Biochemist: The target is YvoA, an HTH-type transcriptional repressor, and the binder is a nanobody, each numbered sequentially along the chain shown.

Target: MAATDIIERVRTALAGSSADIPLYKRLKAALEQVILSNALHAGERLPGERILADALGLSRVTVRKSFALLQEDGLLSRRHGARTEIASKVEKTLSTLTSFSEDIRSRGMEPGCIWLSKLISRPSPTEMMALGIGGSEQILRMQRIRTADGKPIAIEIASVPQRYLPAPELVGNSLYEALEARGFLPQRAVQRMRTRAASREDSERLACPPAAPLLVTERRCFLAQGEVVEYCETRYRGDVYDFVFELQR

Starting nanobody: EVQLVESGGGLVQPGRSLTLSCAASGFTVSKNPIGWYRQAPGKQRELVALIFAEYTLYADSVKGRFTISRDNAKNSIYLQMNSLRPEDTALYYCAKSKQGNYWDPDTPYLYWGQGTQVTVSS

This is the structural model for those sequences.
Amino acid sequence: MAATDIIERVRTALAGSSADIPLYKRLKAALEQVILSNALHAGERLPGERILADALGLSRVTVRKSFALLQEDGLLSRRHGARTEIASKVEKTLSTLTSFSEDIRSRGMEPGCIWLSKLISRPSPTEMMALGIGGSEQILRMQRIRTADGKPIAIEIASVPQRYLPAPELVGNSLYEALEARGFLPQRAVQRMRTRAASREDSERLACPPAAPLLVTERRCFLAQGEVVEYCETRYRGDVYDFVFELQR
Amino acid sequence: EVQLVESGGGLVQPGRSLTLSCAASGFTVSKNPIGWYRQAPGKQRELVALIFAEYTLYADSVKGRFTISRDNAKNSIYLQMNSLRPEDTALYYCAKSKQGNYWDPDTPYLYWGQGTQVTVSS
Repeated sequence: MAATDIIERVRTALAGSSADIPLYKRLKAALEQVILSNALHAGERLPGERILADALGLSRVTVRKSFALLQEDGLLSRRHGARTEIASKVEKTLSTLTSFSEDIRSRGMEPGCIWLSKLISRPSPTEMMALGIGGSEQILRMQRIRTADGKPIAIEIASVPQRYLPAPELVGNSLYEALEARGFLPQRAVQRMRTRAASREDSERLACPPAAPLLVTERRCFLAQGEVVEYCETRYRGDVYDFVFELQR
Repeated sequence: EVQLVESGGGLVQPGRSLTLSCAASGFTVSKNPIGWYRQAPGKQRELVALIFAEYTLYADSVKGRFTISRDNAKNSIYLQMNSLRPEDTALYYCAKSKQGNYWDPDTPYLYWGQGTQVTVSS
């Protein structure tokens, strides 16, 4: 993104903020809005402090204080001398939503998986509706058992239109890494959660009692242009896995 | 260096039993996912059984007849095959993941043994 585009976005966001708030906080919020809007990616650079100060008519002290606050929040990093770059945290925003491996490691356990299948198939009616595709377009359907410390935790069924992921061997340990390598990293997701009783097949694969309660998520992942890149159903053992998230007003 | 050496195959009559062994070196069988695959003539390799910690998984075609187990002291994995059928005739392979706790049936991601032949015939 060009420096003049960044400056204009920041100027617009500043114009919309309350004059009752100290200027460095208003600038910090304006910069944060630009960073989080996906207008900038990790490793991209903001205009320097002097350039921003001159363009916005602000003191360098004000700009420096705003940058320091963003660095404390993990949104900026300073590398290569005076250069200030978008921190890798911004690039990982989508991965913080439901990365199974990251979640299991954060709980002090070792993630793993057992791939059951990776097949090119015609989509089911559910997959056609979820992915926004016709029945003649093929998908890569991938099934795996997710483990933590060798214990089965979940069954995952992911479907990706073949145009984004044309062959099973392109997928290693991480579907998102495979998609990223091809330029199709998901940018946003919508997820629904519900429950079901374990079927006989679920019970065998998860090593849980028949009819054990499962937490079921259905997720659709979107590219920046709004196309659905992945539909994923995951059935978690309800007795060993939970979802924790913080809510704010 | 990872090595897997299968043994125990042979010619048996239908309904009989065999025990296959897989001697492992270069890693600890107790801490790694290990599986048995088989390949019948003209067919692709298929997973037969997998053991990972206390978790076991079996192909539908062998459930109730085959049992995978391990002996940590001998660093070995076993496949007890009961009630053998002609369709169980295949070359049986022991396999270990190259990717730690990630089990991927794609051949490049597994270490393989040389295989041991099981033939079930009258």

Where is the site?

Structural biologist: It centres on the target strand carrying C113, I114 and W115. The nanobody's CDR3 pairs with that strand's backbone, while CDR2 covers target I114 and nearby G150. Every structure and binding outcome here comes from prediction rather than measurement.

Biochemist: Each round is compared with the baseline, the best design so far. Is L50G/L57G/N101V a stronger or weaker binder than the start?

Structural biologist: Far weaker, by prediction. In the baseline, CDR2's L50 rests on target I114, L57 grazes it, and CDR3's N101 shares a backbone hydrogen bond with target C113. The variant has no reliable pose. The glycines probably strip away hydrophobic cover, but the three effects can't be separated.

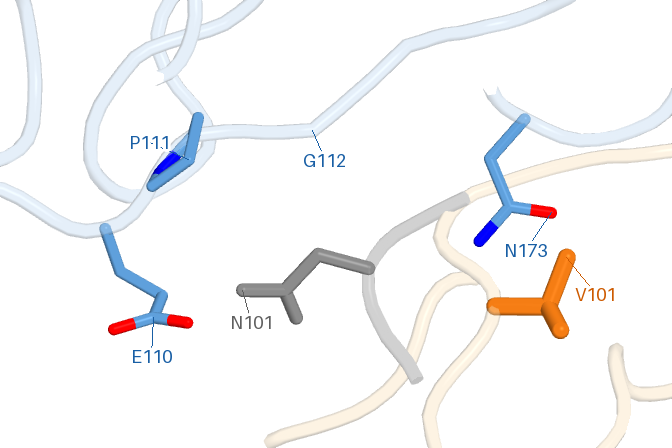
N101V overlaid on the earlier pose, with the old side chain gray, the new one orange, and target E110, P111, G112 and N173 blue. Throughout, dashed lines are the polar contacts of just the one model drawn; the description keeps to bonds found in a majority of the models.

Biochemist: Can you tell me whether P105E weakens binding?

Structural biologist: Yes, predicted binding is weaker. P105 in CDR3 lies against target W115, and with glutamate the nanobody can't be placed confidently. A flexible, charged side chain may be a poor substitute for a rigid ring against tryptophan.

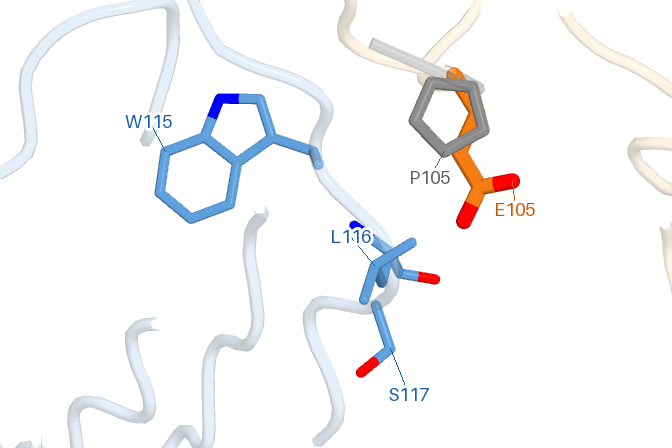
P105E beside target W115, L116 and S117.

Biochemist: What's the verdict on W103L?

Structural biologist: Unfavourable, with much weaker modelled binding. W103 in CDR3 hydrogen-bonds backbone to backbone with target C113 and W115 and leans on I114. No convincing pose remains. Leucine has the same backbone groups, so the large indole presumably helps hold them in register.

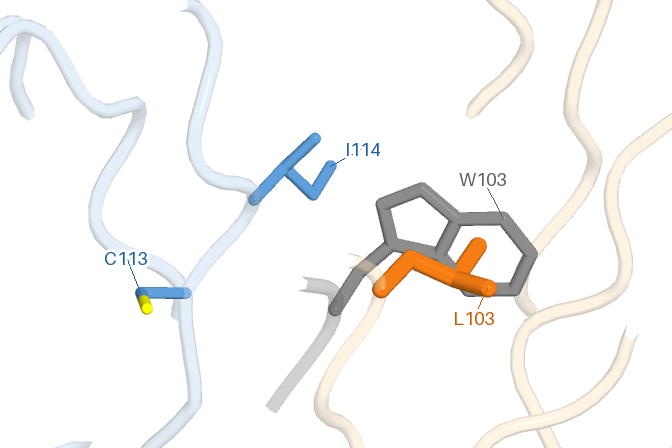
W103L overlaid on the earlier pose, by target C113 and I114.

Biochemist: How would you class F52D: stronger, weaker or unchanged?

Structural biologist: Weaker, as computed. The ring of CDR2's F52 lies over target G150, whereas the aspartate variant's placement is uncertain. Glycine leaves backbone exposed, which likely suits a flat ring better than a charge that needs water.

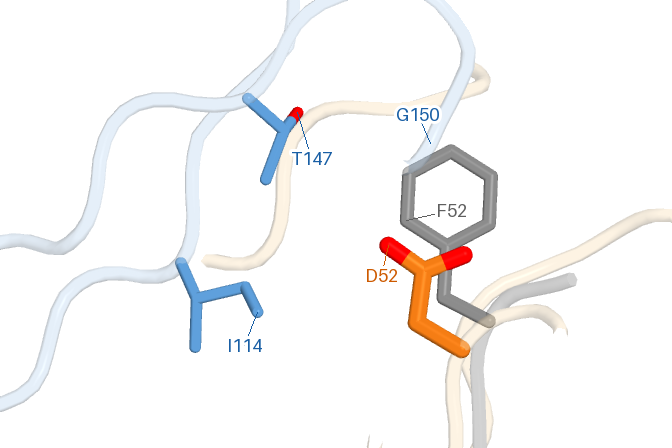
F52D near target I114, T147 and G150.

Biochemist: Does L50N gain or lose affinity?

Structural biologist: It loses a great deal of predicted affinity. L50's contact with target I114 gives way to an unresolved pose. Asparagine is about leucine's size but polar, suggesting that hydrophobic character matters here.

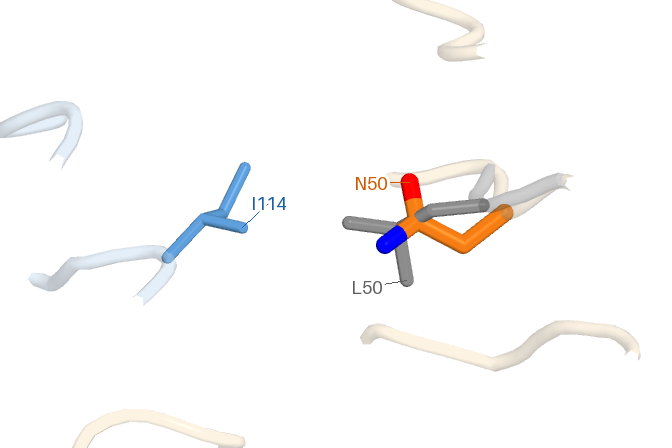
L50N overlaid on the earlier pose, next to target I114.

Biochemist: Would you call G100P/N101Y/D104N stronger or weaker?

Structural biologist: Stronger in the prediction, and it becomes the baseline. Y101 keeps the backbone bond to target C113 and adds packing against target E110, D149 and G150. N104 stays on target W115, trades the salt bridge with target K118 for a hydrogen bond, and bonds to the backbone of target V171 and G172. Position 100 has no consistent contact either way, though proline may stiffen CDR3.

Elsewhere, binder L57 settles on target I114 and I145, and binder D60 pairs with target R205, while binder Y55 leaves I114 and P105 leaves W115. No single mutation can take the credit.

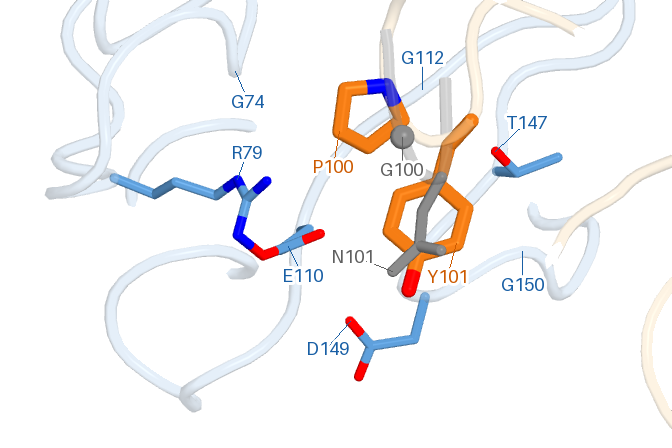
N101Y and G100P, with the old binder overlaid on the new pose, near target E110, D149 and G150.

Biochemist: Is K98F stronger or weaker than that new baseline?

Structural biologist: Much weaker, the prediction says. Neither side chain at this CDR3 position steadily touches the target, so direct contacts don't explain it. Binder Y55 shifts and loses its hydrogen bond to the backbone of target R205, hinting at an indirect effect.

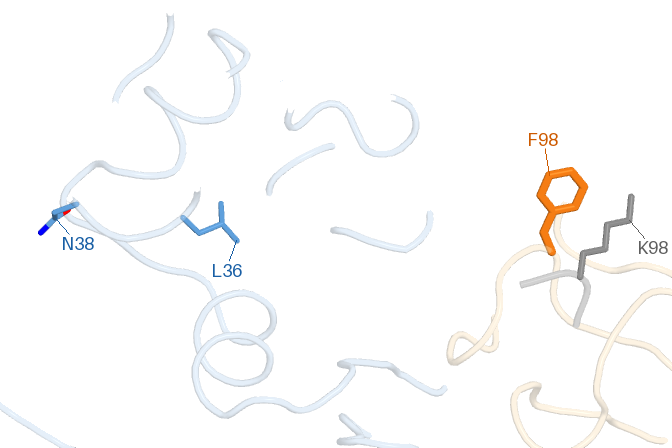
K98F with target L36 and N38.

Biochemist: I wonder whether N104L makes a weaker binder.

Structural biologist: Yes, it's expected to be far weaker. N104 hydrogen-bonds to target K118, V171 and G172, and the leucine variant finds no dependable pose. Its side chain can't make those bonds, which is the likely problem.

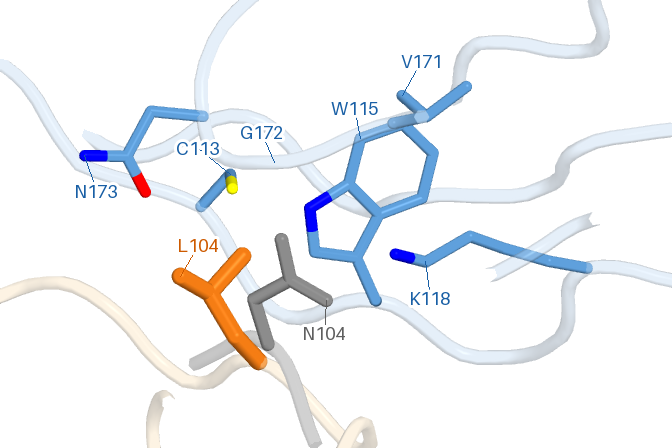
N104L among target W115, K118, V171 and G172.

Biochemist: And the verdict on F52A/Q99G/Y101A?

Structural biologist: Unfavourable: computed binding falls sharply. The mutations remove both rings lying on target G150, along with the hydrogen bond from CDR3's Q99 to target N173, and leave the pose in doubt. Lost surface contact is a plausible cause, though each mutation's share is unknown.

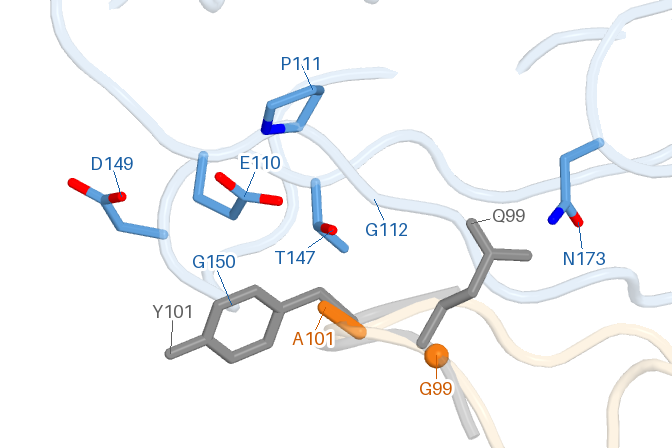
Y101A and Q99G near target E110, D149, G150 and N173.

Biochemist: Where does Q99R/Y101N/P108D fall: stronger, weaker or no change?

Structural biologist: No real change is predicted, so the baseline stays. R99 only brushes target N173, N101 keeps the backbone bond but loses tyrosine's packing, and CDR3 position 108 makes no stable contact before or after. Binder F52 and Y55 gain packing as L57 loses it. Tyrosine at 101 seems dispensable, at least in this combination.

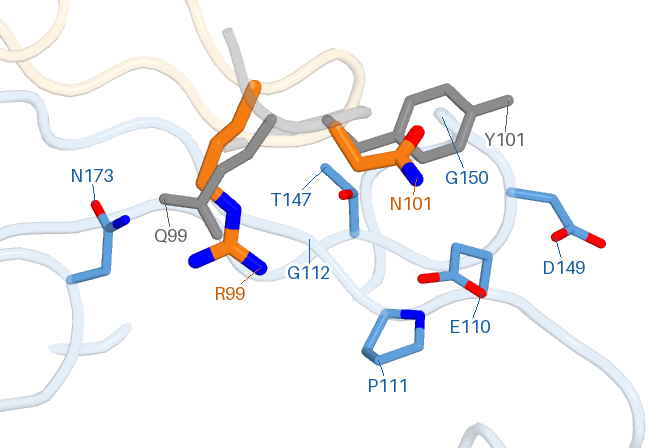
Y101N and Q99R near target E110, D149, G150 and N173.

Biochemist: Explain whether Y102R gains or loses affinity.

Structural biologist: It loses affinity in the model. Y102 in CDR3 nestles against target P111, G112, C113 and N173. Arginine gives that up and sits near target R105, where the positive charges probably repel.

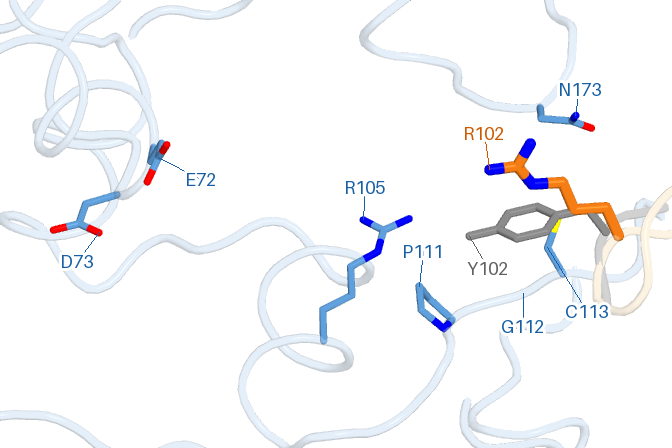
Y102R with target R105, P111, G112, C113 and N173.

Biochemist: With N104S, would the result be stronger or weaker?

Structural biologist: Far weaker, as modelled. Serine still touches target W115 and hydrogen-bonds to target K118, but the bonds to the backbone of target V171 and G172 disappear. It appears too short to bridge strand and loop, so polarity alone isn't enough.

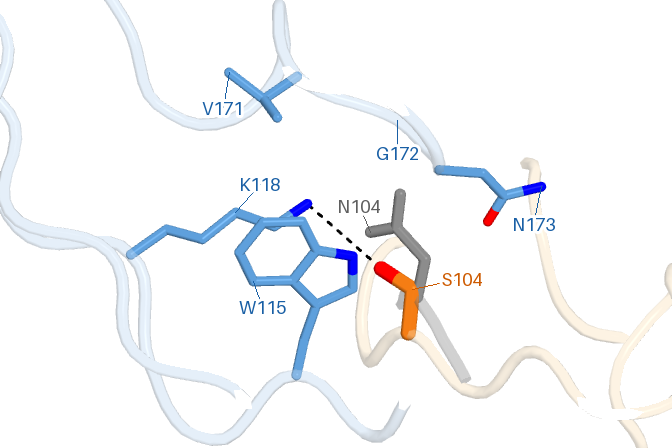
N104S among target W115, K118, V171 and G172.

Biochemist: Is Q99H stronger or weaker than the baseline?

Structural biologist: Weaker, by prediction. Glutamine's hydrogen bond to target N173 goes, and histidine merely skims target E110. That loss may contribute, but the earlier combination containing Q99R drops the same bond at no net cost.

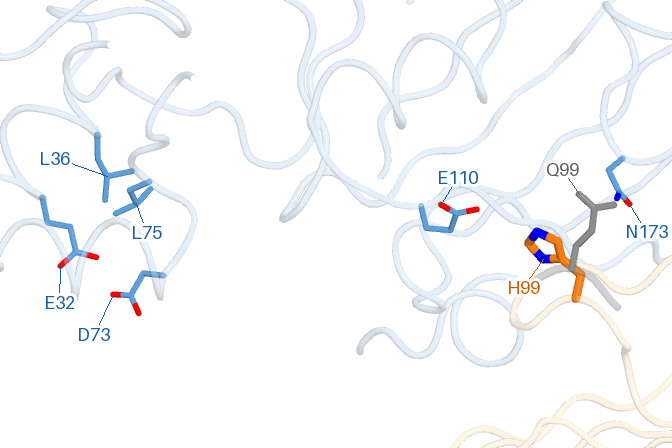
Q99H near target E110 and N173.

Biochemist: Might D106E weaken binding?

Structural biologist: Not weaker, just about equivalent in the prediction, and it isn't kept. D106 in CDR3 forms a salt bridge with target K118. Glutamate loses it and lies near the similarly charged target E169. The contacts don't explain why that is tolerated.

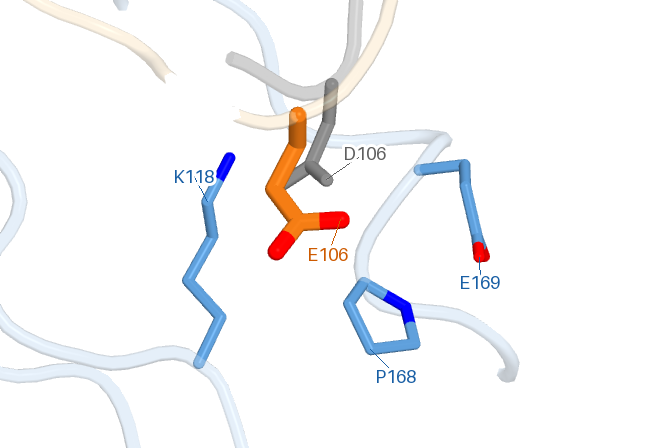
D106E beside target K118, P168 and E169.

Biochemist: What's your verdict on Y102G?

Structural biologist: Unfavourable, with weaker predicted binding. Tyrosine's packing around target G112 shrinks to a glancing touch on target C113. Since glycine and arginine both do worse, losing the ring probably matters apart from any repulsion.

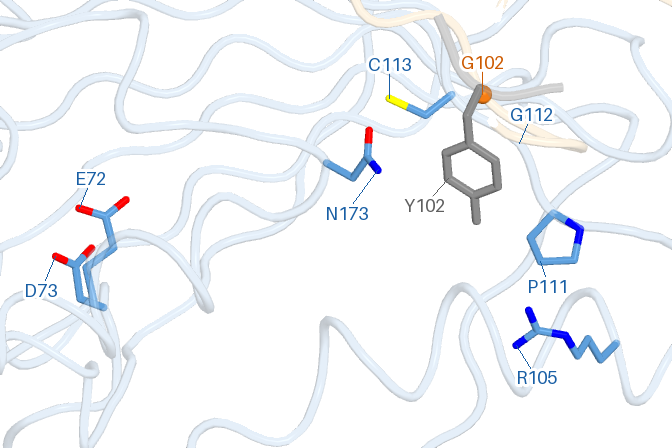
Y102G with target P111, G112, C113 and N173.

Biochemist: Sort A53V for me: stronger, weaker or no change?

Structural biologist: Stronger, as computed, and it joins the baseline. Alanine at this CDR2 position has no lasting contact, while valine reaches target G150. Neighbouring F52 gains packing on target I114 and T147, and binder Y55 replaces L57 on I114. The extra nonpolar bulk seems to tighten this patch, although binder D60 loses its salt bridge to target R205.

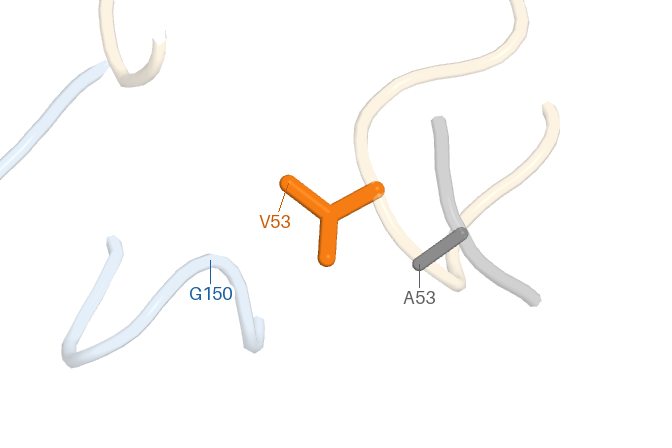
A53V by target G150, with the old binder overlaid on the new pose.

Biochemist: Does F52Y/Y101N/N104D gain or lose affinity against that baseline?

Structural biologist: It loses predicted affinity. Y52 keeps phenylalanine's contacts, but N101 gives up packing on target E110, D149 and G150. D104 regains the salt bridge to target K118 and loses the bond to target G172's backbone, which binder Y102 picks up. The two reversions look the likelier causes, though neither is isolated.

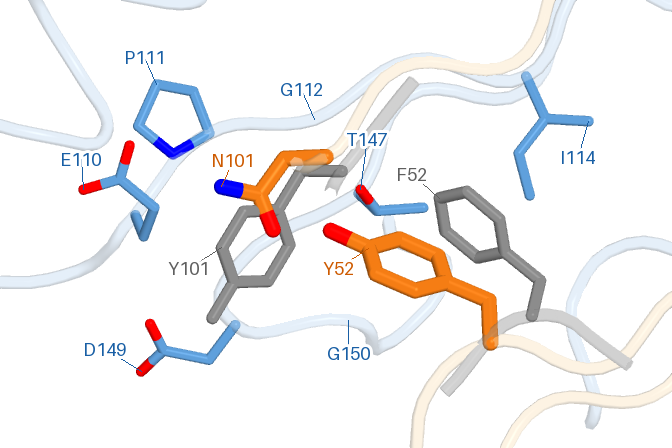
Y101N and F52Y near target E110, I114, T147, D149 and G150.

Biochemist: Which design comes out best overall?

Structural biologist: The one carrying A53V/G100P/N101Y/D104N. It is predicted to bind far better than the start, with moderate confidence in its interface.

Final nanobody: EVQLVESGGGLVQPGRSLTLSCAASGFTVSKNPIGWYRQAPGKQRELVALIFVEYTLYADSVKGRFTISRDNAKNSIYLQMNSLRPEDTALYYCAKSKQPYYWNPDTPYLYWGQGTQVTVSS

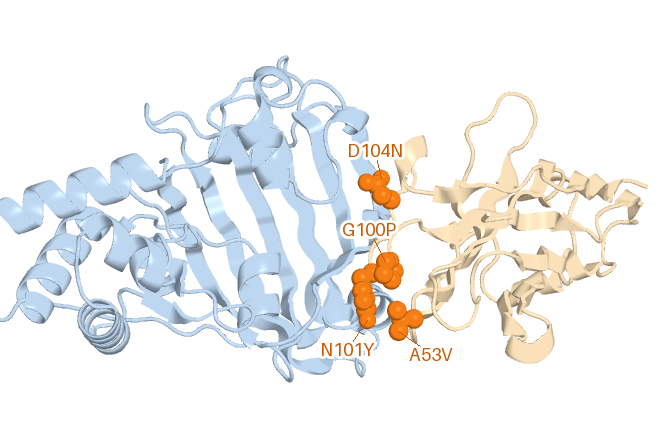
The whole final complex, with the target pale blue, the binder pale orange, and side chains that differ from the start as orange spheres.

Biochemist: So what does this target want from a binder?

Structural biologist: The predictions favour a CDR3 that pairs its backbone with target C113 and W115, with tryptophan at binder position 103 and tyrosine at 102. At 104 they favour asparagine, which reaches both target K118 and the backbone around G172. Binder P100 and Y101 belong to the best combination, without individual proof, and K98 and Q99 are worth keeping.

In CDR2, they favour nonpolar cover over target I114 and G150, from leucine at 50, an aromatic ring at 52, valine at 53 and the untested tyrosine at 55. They argue against small polar or charged replacements at binder 50 and 52, removing the rings at 102 and 103, and a shorter or nonpolar side chain at 104.